Side-chain replacements in a minibinder for holo-[acyl-carrier-protein] synthase

The target, bacterial holo-[acyl-carrier-protein] synthase: MIVGVGIDLTSIAHTRRLIERWGERFLQKTFTPAEIARLAGRRRAEEEFAALFAAKEAAMKALGQGLLGGVRFRDIEVKSDARRRPRIQLHGRARELAEQAGVTRIHVSLTHEGDYAGAQVVMEK

The starting binder, 85 residues long: MKKVKWTVNGEEAEAEYKKESEGVYRAIVDSKDYLVLIAILVEDGKVVKTGADVFDDDLDKDYKVEAEPELDEDNLTADAKLTKL

Backbone model:
Amino acid sequence: MIVGVGIDLTSIAHTRRLIERWGERFLQKTFTPAEIARLAGRRRAEEEFAALFAAKEAAMKALGQGLLGGVRFRDIEVKSDARRRPRIQLHGRARELAEQAGVTRIHVSLTHEGDYAGAQVVMEK
Amino acid sequence: MKKVKWTVNGEEAEAEYKKESEGVYRAIVDSKDYLVLIAILVEDGKVVKTGADVFDDDLDKDYKVEAEPELDEDNLTADAKLTKL
């Protein structure tokens, strides 16, 4: 049974400006160490980070709880590699809220086109 | 997202924001000393709730965020006050 669905678009140019201005401080506050390590040194890293940001926003929407509910961006981890579908692991407050809602499975899809990266998240119980 | 003027602890800042749903706004506010990721719930022209994640030089700190947003048509501006907890 679907608990919630979320979709979000994130500007790649805006993400690039934040990375240029704040560097590691923005990255470390917003992304997990594993997410950062996976994307470190990649040629189009800002597209990838924008997609992860969109996924985190989409997850907050699917959960129905975000910054207003105490969820932090780092609470939502996007795991992937070139051979697997992306997946979401929840930590901290996001995990607590998902457990309270009875969420047992989380699906995510990522894309980008032009200046935007996008993500859709479906949460099931 | 839209670019608008904010202040953060008296400093001019640029904010980019969007309306998530009726009365709910999300913003990224970029000032000299602070980056603020904030969601704002507005009811009857008044802020009734905020949720924010703030950083400067200390990644592990929490801040109290007090914002006085003004919504003029599609422009959400605010004077924000950050107090380290």

The target's site is largely helical. It combines nonpolar residues (Leu18, Trp22, Phe26, Phe53, Leu67, Leu68, Phe73) with basic ones (Arg17, Arg21, Arg25, Lys29, Lys61, Arg72) and the acids Asp8 and Glu57.

All structures and binding outcomes here are computed, not measured. Each candidate is made from the parent sequence, the best design so far, and its replacements carry forward only if it ranks higher.

1. Q: Binder Asp53 lies against target Arg72 and forms a salt bridge with target Lys29. What follows from changing aspartate 53 to glutamate? A: Predicted affinity increases, and this becomes the parent sequence. Glu53 gives up the bridge, packs against target Leu67 and Arg72, and hydrogen-bonds to the backbone of target Phe73. The extra reach probably helps.

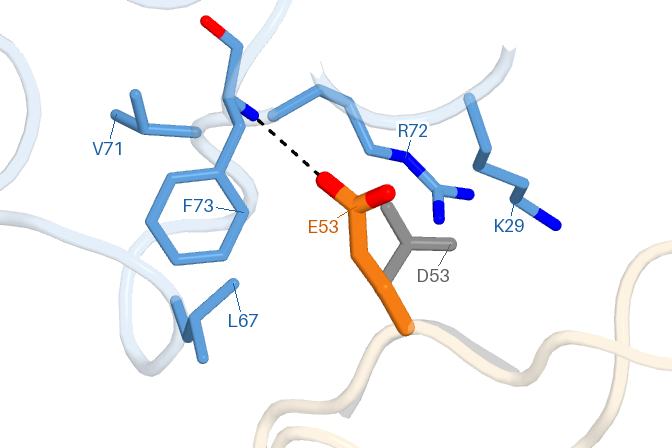
Aspartate 53 (gray) to glutamate (orange), with target Lys29, Leu67, Arg72 and Phe73 (blue). These views use one predicted model apiece and draw its polar contacts as dashes; the text follows the consensus of the predictions, so the two can differ.

2. Q: Binder Phe55 rests on target Phe26 and Lys29. How does phenylalanine 55 to tyrosine fare? A: The prediction hardly moves. Tyr55 keeps both contacts and adds a hydrogen bond to target Thr30, which may only repay the cost of taking its hydroxyl out of water.

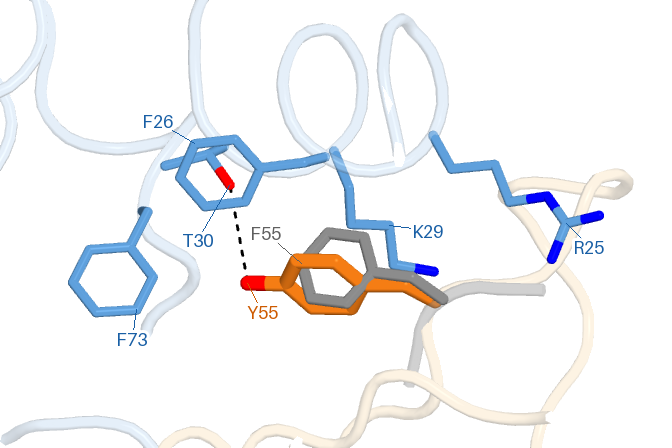
Phenylalanine 55 to tyrosine, with target Phe26, Lys29 and Thr30.

3. Q: Binder Glu16 forms a salt bridge with target Arg17. What about glutamate 16 to phenylalanine? A: The candidate comes out ahead in the prediction and is kept. Phe16 lies on target His14, and binder Arg26 gains contact with target Leu67. Shedding the acid may matter more than adding the ring.

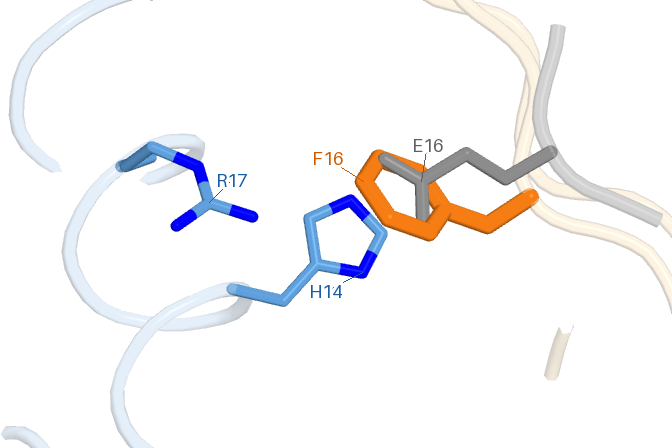
Glutamate 16 to phenylalanine, with target His14 and Arg17.

4. Q: Binder Arg26 pairs with target Glu57 and touches target Leu67, while binder Asp62 has no lasting contact. What comes of arginine 26 to histidine plus aspartate 62 to tryptophan? A: Predicted affinity decreases sharply. His26 only hydrogen-bonds to target Glu57, and Trp62 meets target Arg72. A short polar residue may suit position 26 poorly, but the tryptophan could also be responsible.

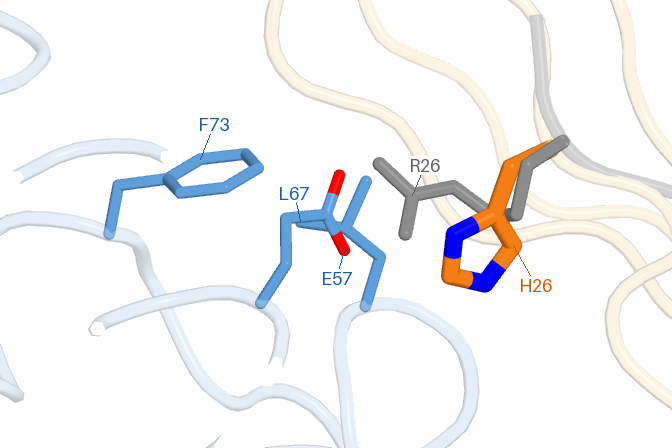
Arginine 26 to histidine, with target Glu57, Leu67 and Phe73.

5. Q: Binder Phe16 sits on target His14, and binder Ile40 grazes target Leu68. What happens with phenylalanine 16 to asparagine and isoleucine 40 to methionine? A: Predicted binding is about the same. Both new residues keep those contacts, suggesting that position 16 needs no ring.

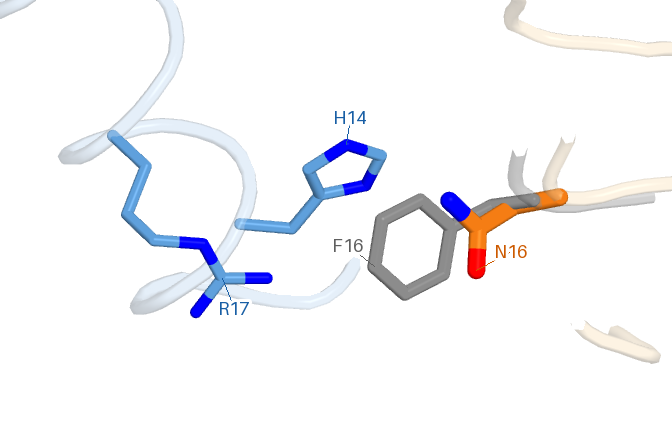
Phenylalanine 16 to asparagine, with target His14 and Arg17.

6. Q: Binder loop residues Asp33 and Asp56 brush target Trp22 and Arg25, respectively. How do aspartate 33 to histidine and aspartate 56 to glutamate fare? A: The model rates the candidate level with the parent sequence. Both contacts stay faint, probably too peripheral to matter.

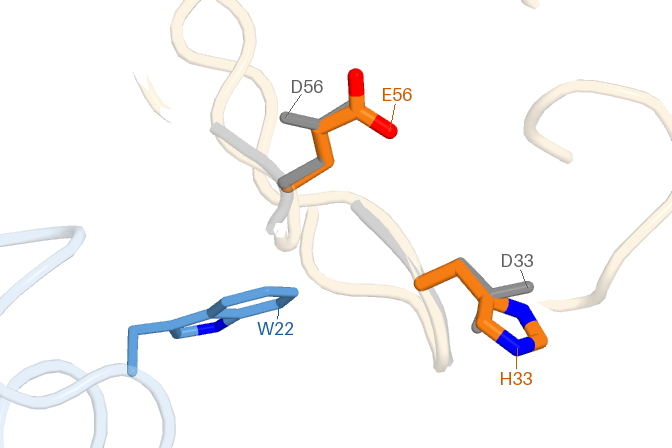
Aspartate 33 to histidine and aspartate 56 to glutamate, with target Trp22.

7. Q: Binder Leu37 nestles against target Phe53 and Phe73, and the backbone of binder Val54 hydrogen-bonds to target Lys29. What follows from leucine 37 to proline with valine 54 to isoleucine? A: This is a far poorer predicted binder. The Phe53 contact and the hydrogen bond disappear, and binder Glu53 leaves target Leu67. Proline lacks a backbone NH and plausibly distorts the strand, though its effect is not isolated.

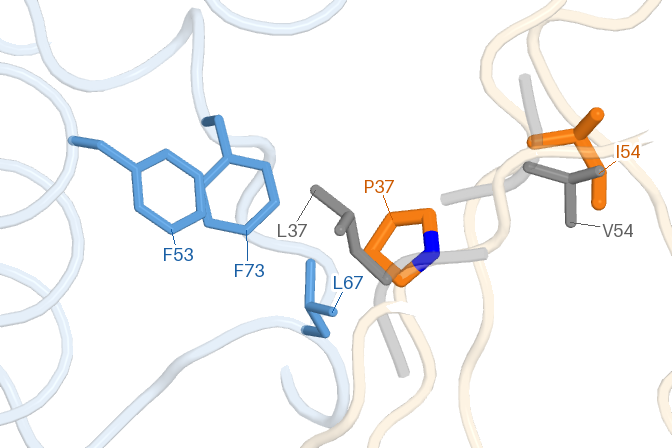
Leucine 37 to proline and valine 54 to isoleucine, with target Phe53, Leu67 and Phe73.

8. Q: Binder Glu20 pairs with target Lys61 but lies near the like-charged target Asp8. The binder's own Lys61 skims target Lys29. What about glutamate 20 to glutamine and lysine 61 to tryptophan? A: Predicted affinity holds steady. Gln20 rests on target Lys61, and Trp61 remains marginal. Losing an attraction and a repulsion together may cancel out.

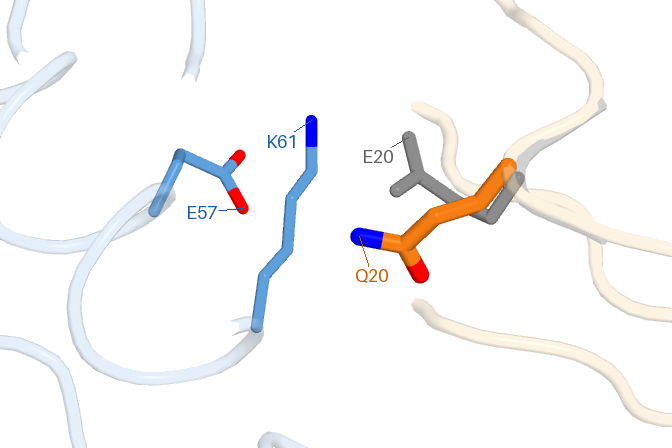
Glutamate 20 to glutamine, with target Glu57 and Lys61.

9. Q: Binder Ile38 and Gly51 lightly touch target Leu67, and Gly51 also grazes target Leu68. What do isoleucine 38 to leucine and glycine 51 to isoleucine bring? A: The candidate comes out behind in the prediction. Ile51 presses on target Leu68, while Leu38 loses contact. Among other shifts, binder Glu20 loses its salt bridge and binder Leu37 leaves target Phe53, so the added bulk may displace the binder.

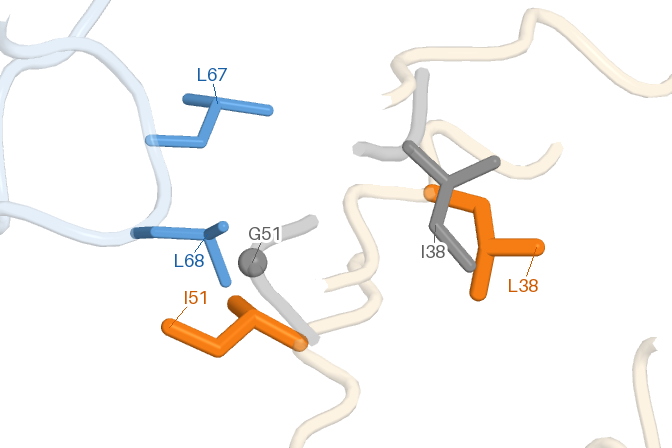
Isoleucine 38 to leucine and glycine 51 to isoleucine, with target Leu67 and Leu68.

10. Q: Binder Lys18 pairs with target Asp8 near the positive target Lys61, and binder Asp33 skims target Trp22. How do lysine 18 to glutamine and aspartate 33 to asparagine fare? A: Modelled binding is essentially unchanged. Both new residues make only faint contact. Binder positions 18 and 20 lose their salt bridges, perhaps offset by relieved repulsion and a bridge from binder Glu14 to target Arg17.

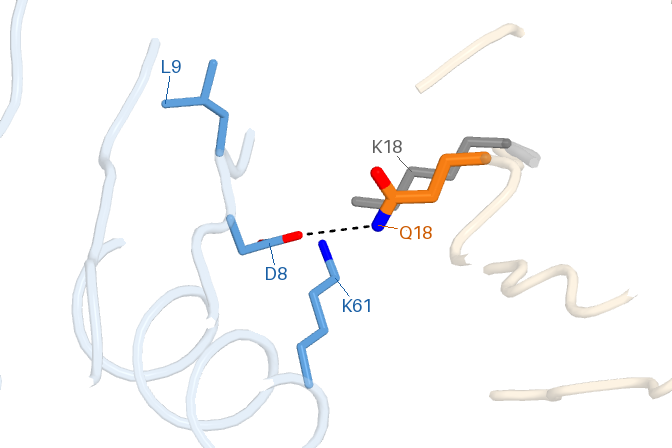
Lysine 18 to glutamine, with target Asp8, Leu9 and Lys61.

11. Q: Binder Arg26 still contacts target Glu57 and Leu67, while binder Ala80 has no stable target partner. What comes of arginine 26 to phenylalanine and alanine 80 to isoleucine? A: This is a better predicted binder, and both replacements stay. Binder Phe26 fits against target Phe53, Glu57, Leu67 and Phe73, while Ile80 finds no partner. A nonpolar residue probably suits this mostly oily patch, though Ile80 may contribute indirectly.

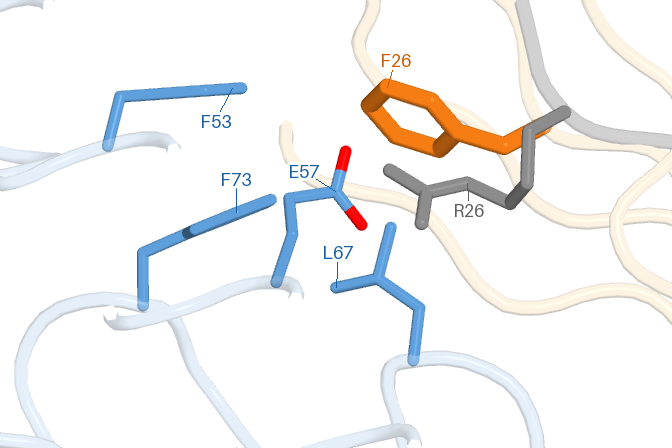
Arginine 26 to phenylalanine, with target Phe53, Glu57, Leu67 and Phe73.

12. Q: Binder Lys61 just reaches target Lys29. What does lysine 61 to tryptophan do alone? A: The prediction is a near tie. Trp61 makes the same glancing contact, so its large ring apparently finds little to cover.

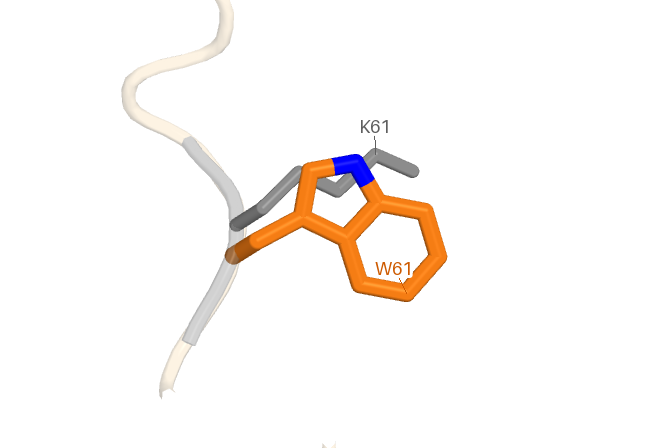
Binder lysine 61 to tryptophan, with no target residue near enough to draw.

13. Q: Binder Phe55 lies on target Phe26 and Lys29, and binder Lys61 grazes the latter. What about phenylalanine 55 to valine with lysine 61 to alanine? A: By the model, the candidate is more likely to bind, and it becomes the parent sequence. Val55 keeps both partners and adds target Arg25, Ala61 stays marginal, and binder Leu37 leaves target Phe53. Compact, strand-favoring valine may fit better, but either replacement could be responsible.

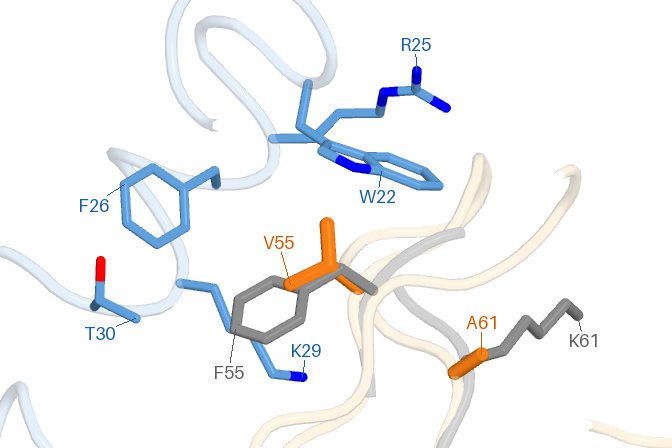
Phenylalanine 55 to valine and lysine 61 to alanine, with target Arg25, Phe26 and Lys29.

14. Q: Binder Phe26 contacts target Phe53, Glu57, Leu67 and Phe73. What follows from phenylalanine 26 to isoleucine? A: Predicted affinity stays about level. Ile26 retains only a light touch on target Glu57, so the contacts do not explain the tie. Nonpolar character may count for more than ring packing.

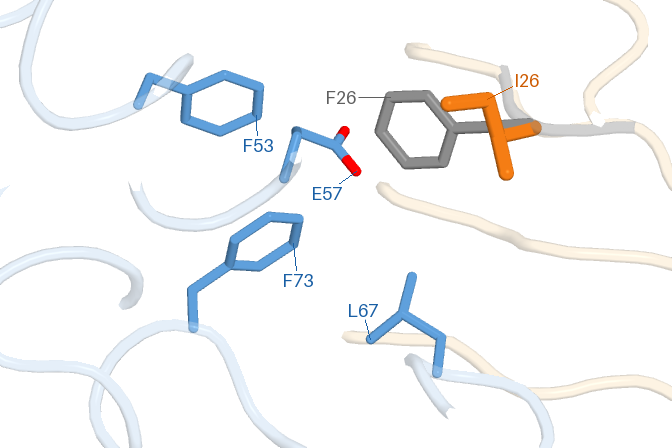
Phenylalanine 26 to isoleucine, with target Phe53, Glu57, Leu67 and Phe73.

15. Q: Binder Phe16 covers target His14, and binder Leu59 leans on target Arg25 and Gln28. How do phenylalanine 16 to serine and leucine 59 to tyrosine fare? A: The model sees little difference. Ser16 scarcely reaches target His14. Tyr59 keeps target Gln28 and trades target Arg25 for a backbone hydrogen bond to target Lys29. Neither old side chain appears essential.

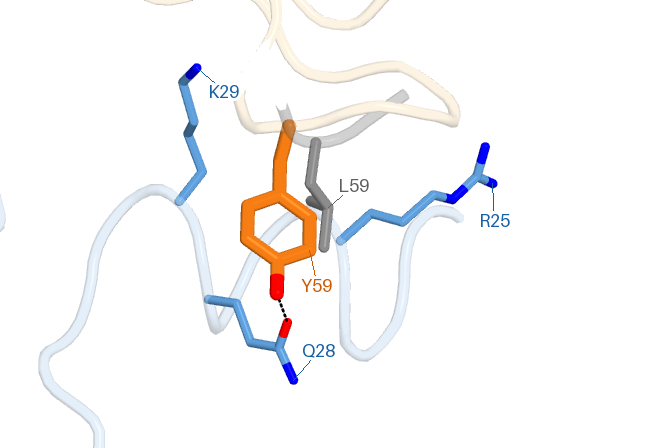
Leucine 59 to tyrosine, with target Arg25, Gln28 and Lys29.

16. Q: Binder Glu20 pairs with target Lys61 beside the negative target Glu57. What does glutamate 20 to asparagine bring? A: Predicted binding is much as before. Asn20 lies against target Lys61, and the lost attraction and repulsion may again balance.

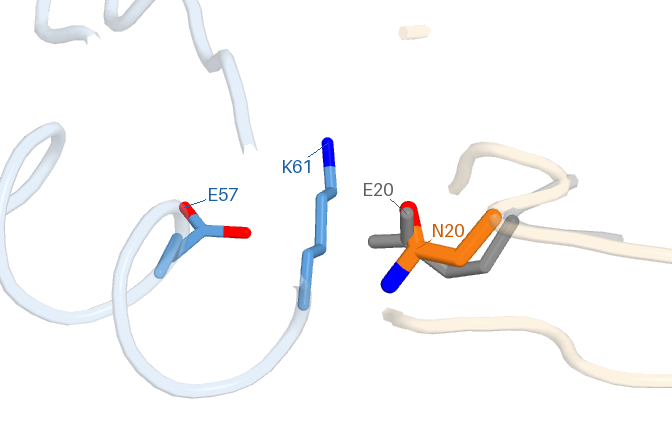
Glutamate 20 to asparagine, with target Glu57 and Lys61.

17. Q: Binder Val4 has no lasting target contact, while binder Glu14 forms a salt bridge with target Arg17. What comes of valine 4 to serine and glutamate 14 to aspartate? A: Predicted affinity increases, and both replacements are kept. Neither new residue steadily touches the target, so the contacts leave this gain unexplained.

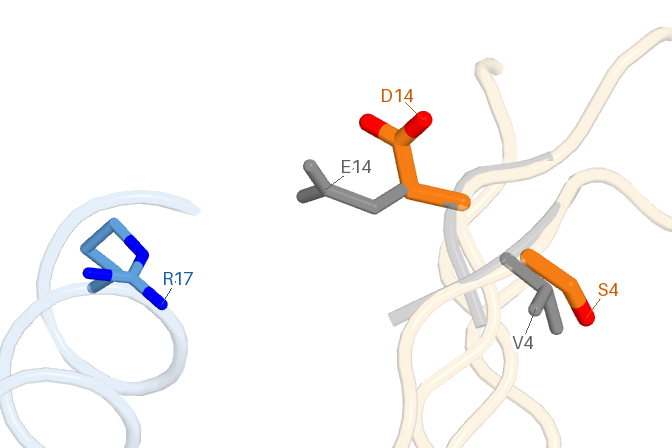
Valine 4 to serine and glutamate 14 to aspartate, with target Arg17.

Candidate 17 is the best overall, a far better predicted binder than the start, with a confidently modelled interface. It carries Ser4, Asp14, Phe16, Phe26, Glu53, Val55, Ala61 and Ile80.

Its sequence: MKKSKWTVNGEEADAFYKKESEGVYFAIVDSKDYLVLIAILVEDGKVVKTGAEVVDDDLDADYKVEAEPELDEDNLTADIKLTKL

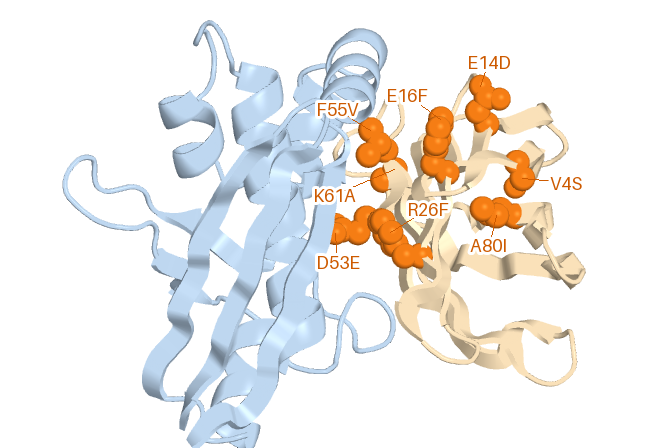
The final complex, with the target pale blue, the binder pale orange and side chains that differ from the start as orange spheres.

What does this target want? The predictions favor a nonpolar strand face, with binder Phe26, Ile28, Leu35, Leu37 and Ala39 covering the target's leucines and aromatic rings. Isoleucine serves about as well at position 26. They favor glutamate at binder position 53, long enough to reach the backbone of target Phe73, and valine at 55, tested together with alanine at 61. At position 16, phenylalanine outranks glutamate, and neutral polar residues seem acceptable too.

Binder Asp30 and Lys49 supply polar contacts but are never varied, while the salt bridges from binder positions 18 and 20 appear dispensable. The predictions argue against proline at binder position 37, histidine at 26 and bulk at 51, though each is tested only alongside another replacement.